Nanobody recognition of a helical surface on SL1

The surface that this nanobody covered on SL1, a protein of the sand fly Lutzomyia longipalpis, was mostly helical, with acidic and basic side chains interspersed among aliphatic and aromatic ones.

Target sequence: MNHLCFIIIALFFLVQQSLAEHPEEKCIRELARTDENCILHCTYSYYGFVDKNFRIAKKHVQKFKKILVTFDAVPKKEKKKLLEHIEACADSANADQPQTKDEKCTKINKYYRCVVDGKILPWNSYADAIIKFDKTLNV

Starting nanobody: EVQLVESGGGLVQPGGSLRLSCVGSGRTSRIAYMGWYRQAPGQEPEFLARIFRSGSTEYADSVKGRFTISRDLAKSTVYLQMDYLKPEDTAVYYCNARLSMSPEPAWGQGTQVTVSS

The predicted pose of the binder on its target:
Amino acid sequence: MNHLCFIIIALFFLVQQSLAEHPEEKCIRELARTDENCILHCTYSYYGFVDKNFRIAKKHVQKFKKILVTFDAVPKKEKKKLLEHIEACADSANADQPQTKDEKCTKINKYYRCVVDGKILPWNSYADAIIKFDKTLNV
Amino acid sequence: EVQLVESGGGLVQPGGSLRLSCVGSGRTSRIAYMGWYRQAPGQEPEFLARIFRSGSTEYADSVKGRFTISRDLAKSTVYLQMDYLKPEDTAVYYCNARLSMSPEPAWGQGTQVTVSS
């Protein structure tokens, strides 16, 4: 192969590598066989909905609320109810005092289960909004 | 919710091949991955393979080269082609799937594979 063919092949591999690293996929590859309970925390930490220390700070709640509103997770008339619901779920999760890593990951999973309750925020609406957000990320 | 139904298990001779299928229903368009585990009596569950929504795959070293995961998106179905089967492959084979941005996967009921002469 000539020098041009090597350069094109090398660029192709670099592009494929960049496009293949989806945050959720990366979290699954890293944790599914050893720490499956912690996958959601890994993914939420990447999106800014929680931090690496399992904290759900005001800025993380605001990011989550903004994404769900921006990507139309609920009808316009239901937005206030959704935002109040997310804040209540964050307050409930932050009342926990987990000691172990497994308990901390469980806290994040409980936060999810509170937010995605099937009534105020049905799972399809949640998933569609987050998938739309994910497509806007440069990864 | 996603519901998963496995099929294609059975009795096969050593060196033979078998193709397992897993049909998903429900919220299949939002699945992050579908995959396969197995569990022999008295053993821990063993990861075998998964295929991500992106189409990329992951295999356990123990089955790499002998097992191939594939999918039919139109049928919401994932397949596990198992070649060069050994008595050690005898187990209940479980399909699983994980919904995007969810904490826990869904599991099928399992299908028995027995490799014996």

Residues are numbered sequentially along each chain, without an antibody numbering scheme. At the outset, the nanobody's CDR1 lay against target W123, A127 and D128, and its CDR2 against E25, I28 and R29. CDR3 stretched from target E24 and Y126 across to E36, Y112 and R113.

All structures and binding outcomes here were predicted computationally, and none was measured. Each mutant was built on and compared with the template, the best design up to that point, beginning with the starting nanobody.

1. R98V, in CDR3, was predicted to be damaging. The arginine had rested against target I28 and I39 while forming a salt bridge with E36, whereas valine made no persistent contact. This site probably needed both the reach and the charge of the longer side chain. A new salt bridge from binder R53 to target E24 did not compensate.

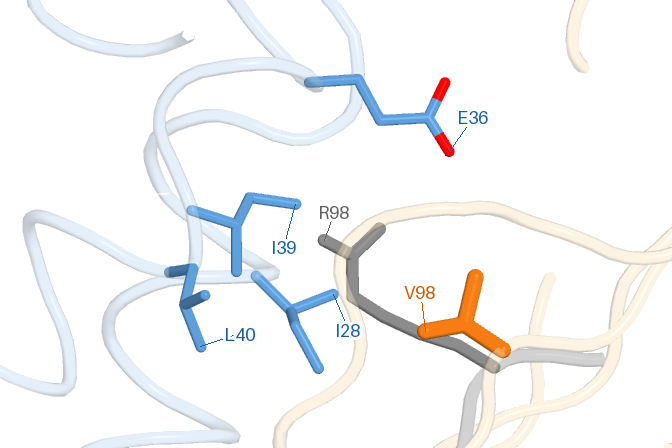
R98V near target I28, E36, I39 and L40, with the old side chain in gray, the new one in orange and target residues in blue. Here and below, any dashes link polar atoms that lie close in one sampled model; the description keeps to bonds found in a majority of the models.

2. R30E/P103D improved the modelled interface and became the template. In CDR3, aspartate gave up proline's contact with target L40, stayed against N109 and Y112, and formed a salt bridge with R113. In CDR1, glutamate touched target W123 and I131 but replaced the salt bridge to D128 with a like-charge encounter. The chemistry pointed to position 103 as the benefit, although this mutant could not separate the mutations.

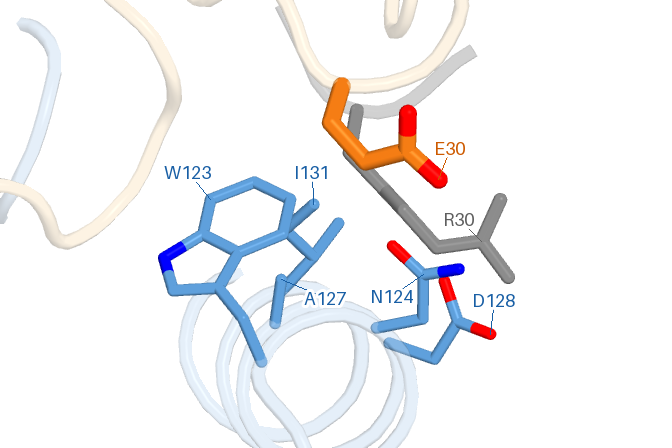
R30E beside target W123, N124, A127, D128 and I131.

3. D103W underperformed badly in silico. Tryptophan lay against target N109, Y112 and R113 but could not form aspartate's salt bridge. Nearby, binder M101 lost its side-chain contacts with target E24 and I131, suggesting that the bulky indole had disturbed the seating of CDR3.

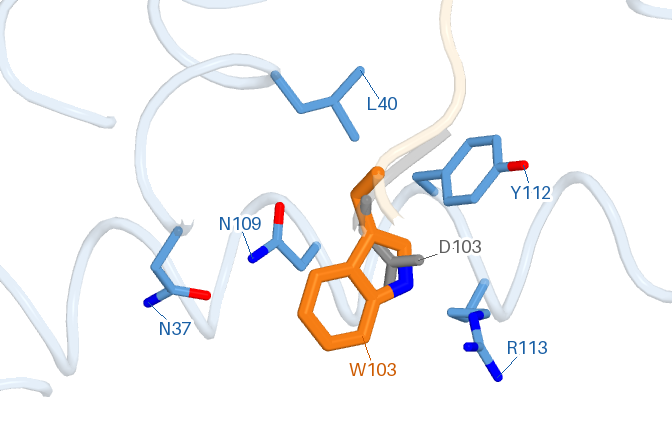
D103W among target N37, L40, N109, Y112 and R113.

4. E58Y/S100V brought a large predicted loss. In CDR2, tyrosine settled against target R29, which glutamate had only grazed, while binder S56 lost its hydrogen bonds to target E25 and R29. In CDR3, valine exchanged serine's hydrogen bond to target E24 for nonpolar contact with A127. Either mutation could have been responsible.

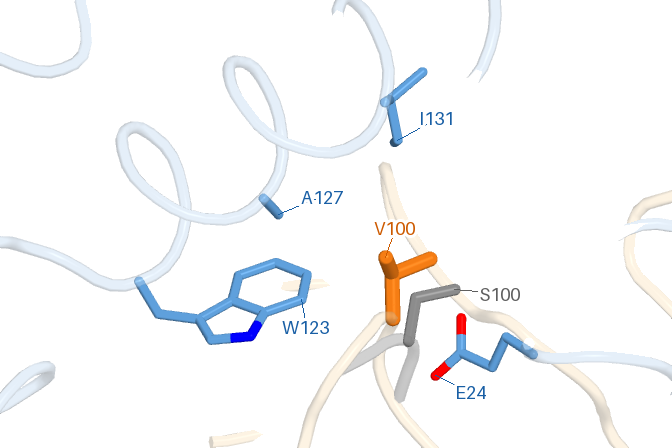
S100V with target E24, W123, A127 and I131.

5. With E58D/D103L, the modelled interface deteriorated. The shorter acid at 58 remained at the margin of target R29. Leucine at 103 reached target L40 but gave up the salt bridge to R113, and binder M101 lost contact with target I131 and D134. The extra hydrophobic contact may have come at the expense of the loop's fit, though E58D could also have contributed.

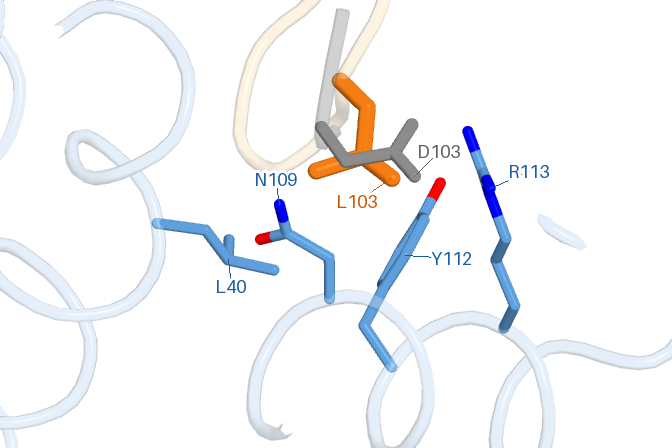
D103L facing target L40, N109, Y112 and R113.

6. S56Y/E58Q ranked worse in the predictions. Both new CDR2 side chains leaned against target R29, but the hydrogen bonds from serine 56 to target E25 and R29 disappeared. A small hydroxyl may suit this charged pair better than an aromatic ring does. Removing the negative charge at 58, near a target arginine, was another possible cost.

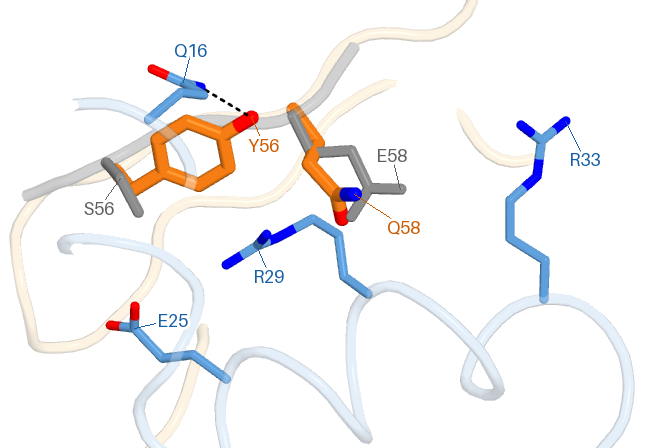
S56Y and E58Q with target Q16, E25, R29 and R33.

7. E30R/E58W was predicted to be severely damaging. Arginine 30 recovered its salt bridge with target D128, while tryptophan 58 merely brushed target R33. Binder F47, in the framework, lost contact with that arginine, and binder F52 came away from target E25 and R29. These losses clustered around CDR2, which cast suspicion on the tryptophan.

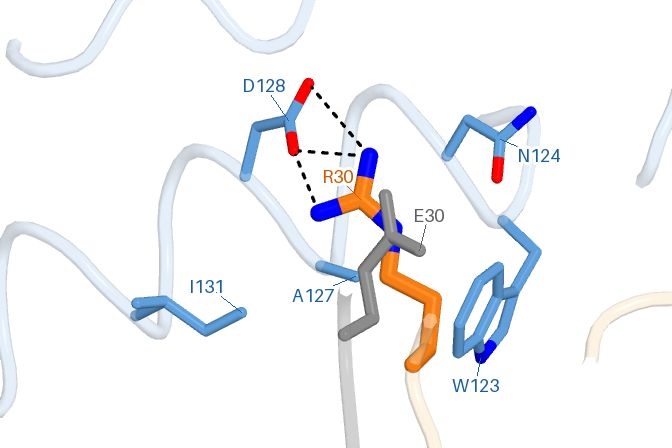
E30R alongside target W123, N124, A127, D128 and I131.

8. R50K, in CDR2, produced a large predicted loss despite conserving charge. Arginine had only skimmed target I28, A32 and R33, and lysine settled against A32. Meanwhile, binder F52 lost contact with target E25 and R29, and binder S54 lost its hydrogen bond to E25. Arginine's broad guanidinium group may therefore have helped position the loop, a role that its light target contacts would not reveal.

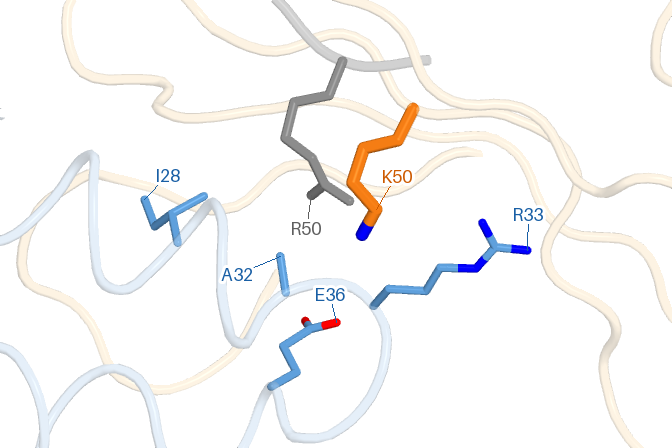
R50K near target I28, A32, R33 and E36.

9. E58S/D103I underperformed the template in silico. Serine 58 gained a hydrogen bond to target R29, while isoleucine 103 lay against target N109, Y112 and R113 with no salt bridge. As with leucine, binder M101 withdrew from target I131 and D134. The recurrence hinted at crowding within CDR3, but position 58 had again changed too.

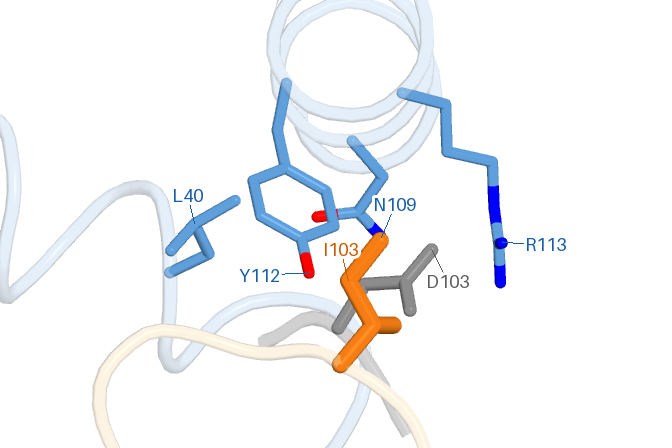
D103I facing target L40, N109, Y112 and R113.

10. Under R53L/S54P, the modelled interface deteriorated sharply. Neither new CDR2 residue kept a lasting target contact, and the hydrogen bond from serine 54 to target E25 vanished. Binder F52 and S56 also disengaged from target R29. Proline may have distorted the loop, or the loss of positive charge near target E24 and E25 may have mattered.

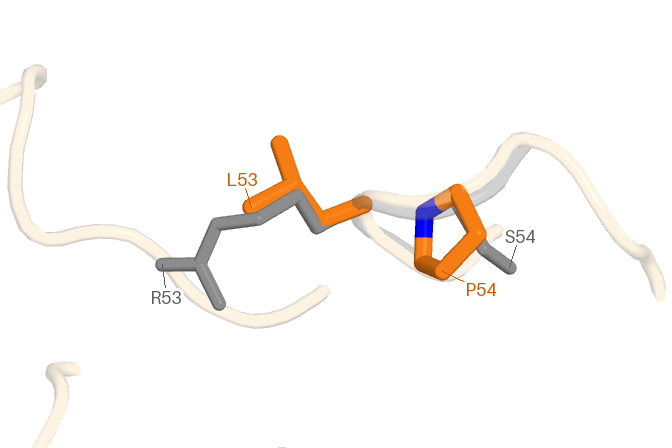
R53L and S54P, with the old binder laid onto the new pose and no target residue close enough to be drawn.

11. F52H/T57Y ranked far worse in the predictions. In the template's CDR2, phenylalanine had rested against target E25, I28 and R29, and the backbone at 57 had hydrogen-bonded to R29. The mutant could not be placed with confidence, so its contacts offered no explanation. Replacing the nonpolar ring over I28 with a smaller, polar one was a plausible but unproven cause.

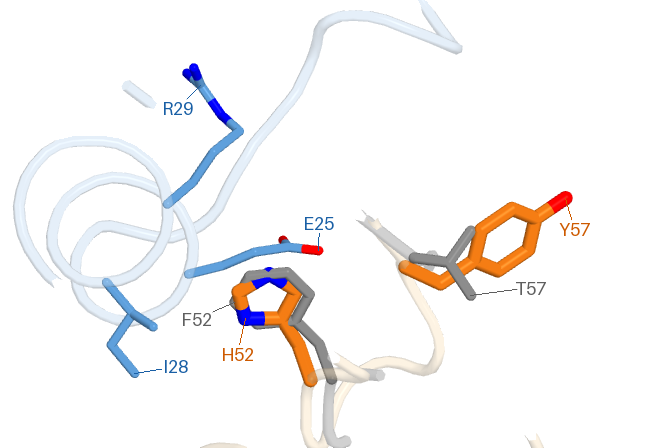
F52H and T57Y with target E25, I28 and R29.

12. S100G was predicted to be tolerated, with essentially no change, and the template was retained. Glycine gave up serine's hydrogen bond to target E24 and its contact with I131, which binder R53 now touched. The hydroxyl appeared dispensable, so its removal alone was unlikely to explain the result for E58Y/S100V.

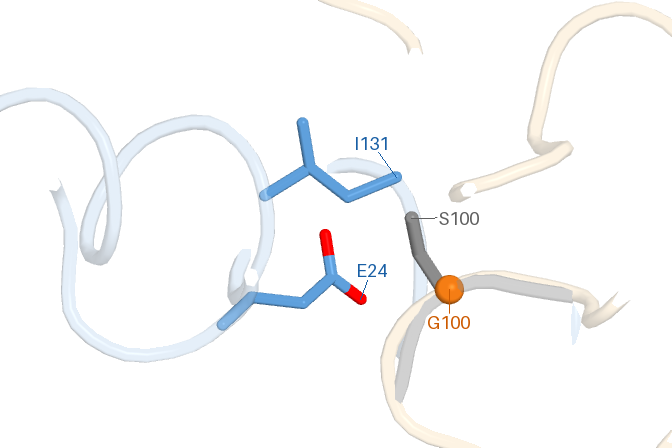
S100G beside target E24 and I131.

13. For S100K, the predicted loss was large. Lysine formed no salt bridge with target E24 and only grazed that residue, W123 and I131. Binder F52 and S54 also lost their hold on target E25. Taken with the glycine and valine mutants, this suggested that space at position 100 was limited, even for a complementary charge.

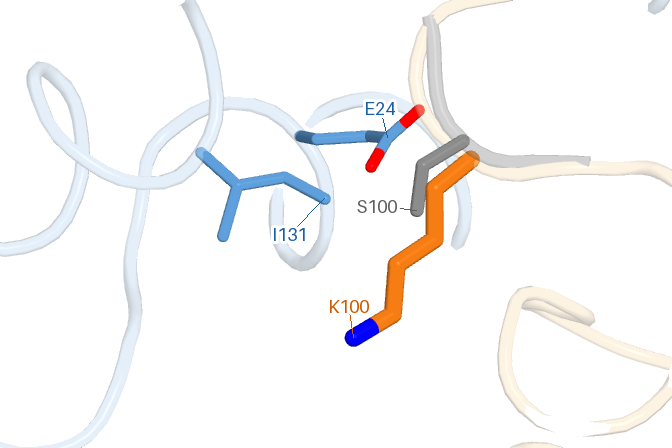
S100K beside target E24 and I131.

14. R27K/R50K fell far below the template in silico. In CDR1, lysine kept arginine's contact with target W123 and added N124. Lysine 50 again moved against target A32, with the same loosening of CDR2 from target E25 and R29. R50K alone had sufficed for a large predicted loss, so the effect of R27K remained unknown.

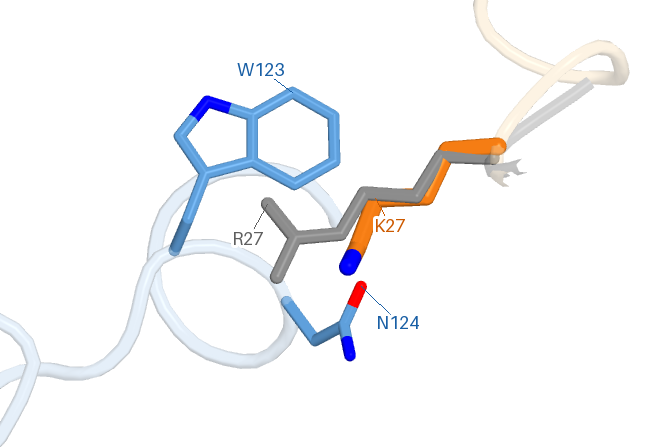
R27K next to target W123 and N124.

15. E30R was predicted to be advantageous and was carried forward. Arginine replaced the like-charge encounter at target D128 with a salt bridge, kept contact with W123 and I131, and added N124. Its aliphatic stem and positive tip evidently suited this mixed patch. The reversal implied that P103D had supplied the predicted gain in mutant 2, and that E58W had caused the predicted loss in mutant 7.

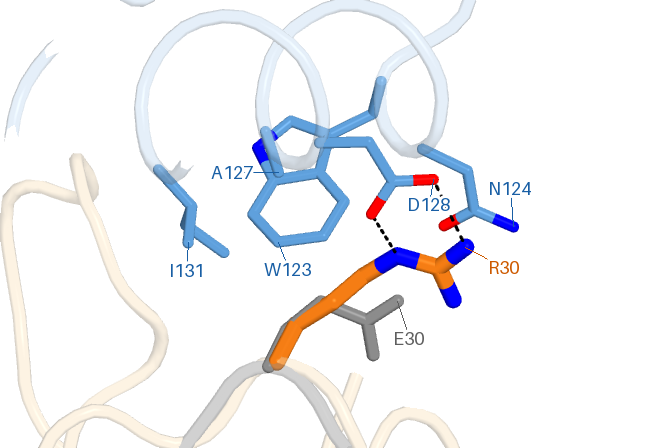
E30R with target W123, N124, A127, D128 and I131.

16. M101G/D103V outperformed the template in silico and replaced it. Glycine shed methionine's side-chain contacts with target E24, Y47, Y126, I130 and D134 but preserved the backbone hydrogen bonds to E24 and Y126. Valine stayed against target N109 and Y112, and the salt bridge to R113 passed to binder E104. Binder R98 also regained target I28. A less crowded, more flexible CDR3 may have seated better, although neither mutation was tested alone.

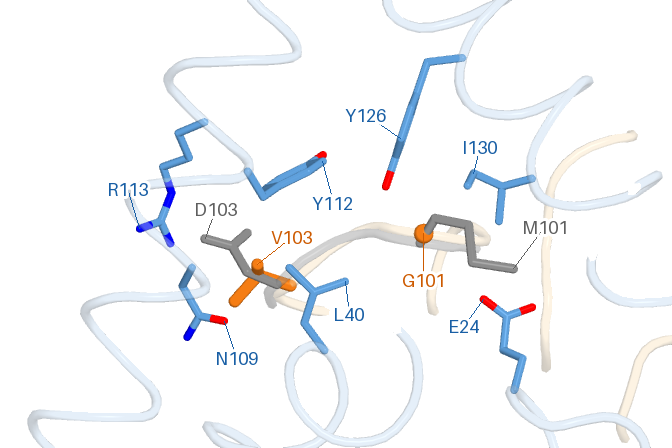
M101G and D103V among target E24, L40, N109, Y112, R113, Y126 and I130.

17. S54Y left the predicted ranking about level and was not adopted. Tyrosine traded serine's hydrogen bond to target E25 for contacts with H22 and K135, while binder R53 lost its salt bridge to target E24. The gains and losses may have cancelled, and serine's hydrogen bond was apparently not essential.

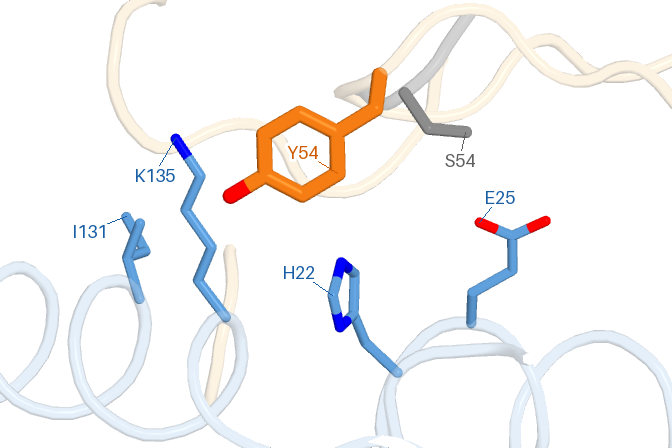
S54Y with target H22, E25, I131 and K135.

The best design overall was mutant 16, which ranked far above the starting nanobody and had a confidently predicted interface. With R30 restored, its net mutations were M101G/P103V.

Final nanobody: EVQLVESGGGLVQPGGSLRLSCVGSGRTSRIAYMGWYRQAPGQEPEFLARIFRSGSTEYADSVKGRFTISRDLAKSTVYLQMDYLKPEDTAVYYCNARLSGSVEPAWGQGTQVTVSS

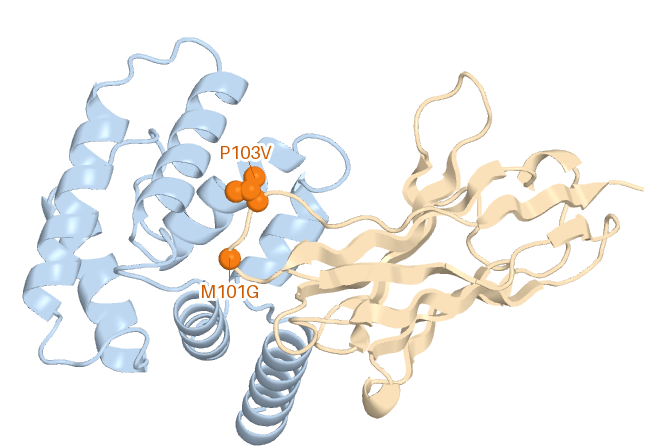
The final complex, with the target in pale blue, the binder in pale orange and the side chains that differ from the start as orange spheres.

The predictions favored long, basic binder side chains opposite the target's acids: R98 reaching E36 across I28 and I39, and R30 pairing with D128 beside W123. They also favored a well-seated CDR2, with binder F52 against target E25, I28 and R29, S56 hydrogen-bonded to E25 and R29, and arginine rather than lysine at 50. The support for F52 and S56 came only from double mutants, as did that for E58, whose replacement always accompanied a predicted loss.

In CDR3, the predictions favored compact residues: serine or glycine at 100, and glycine at 101 together with valine at 103. The backbone at 101 engaged target E24 and Y126, while an acid at binder position 103 or 104 met target R113. The changes to avoid, on this computed evidence, were shortening R98, placing an acid opposite target D128, introducing R50K or R53L/S54P, and putting bulky side chains at binder positions 58, 100 or 103.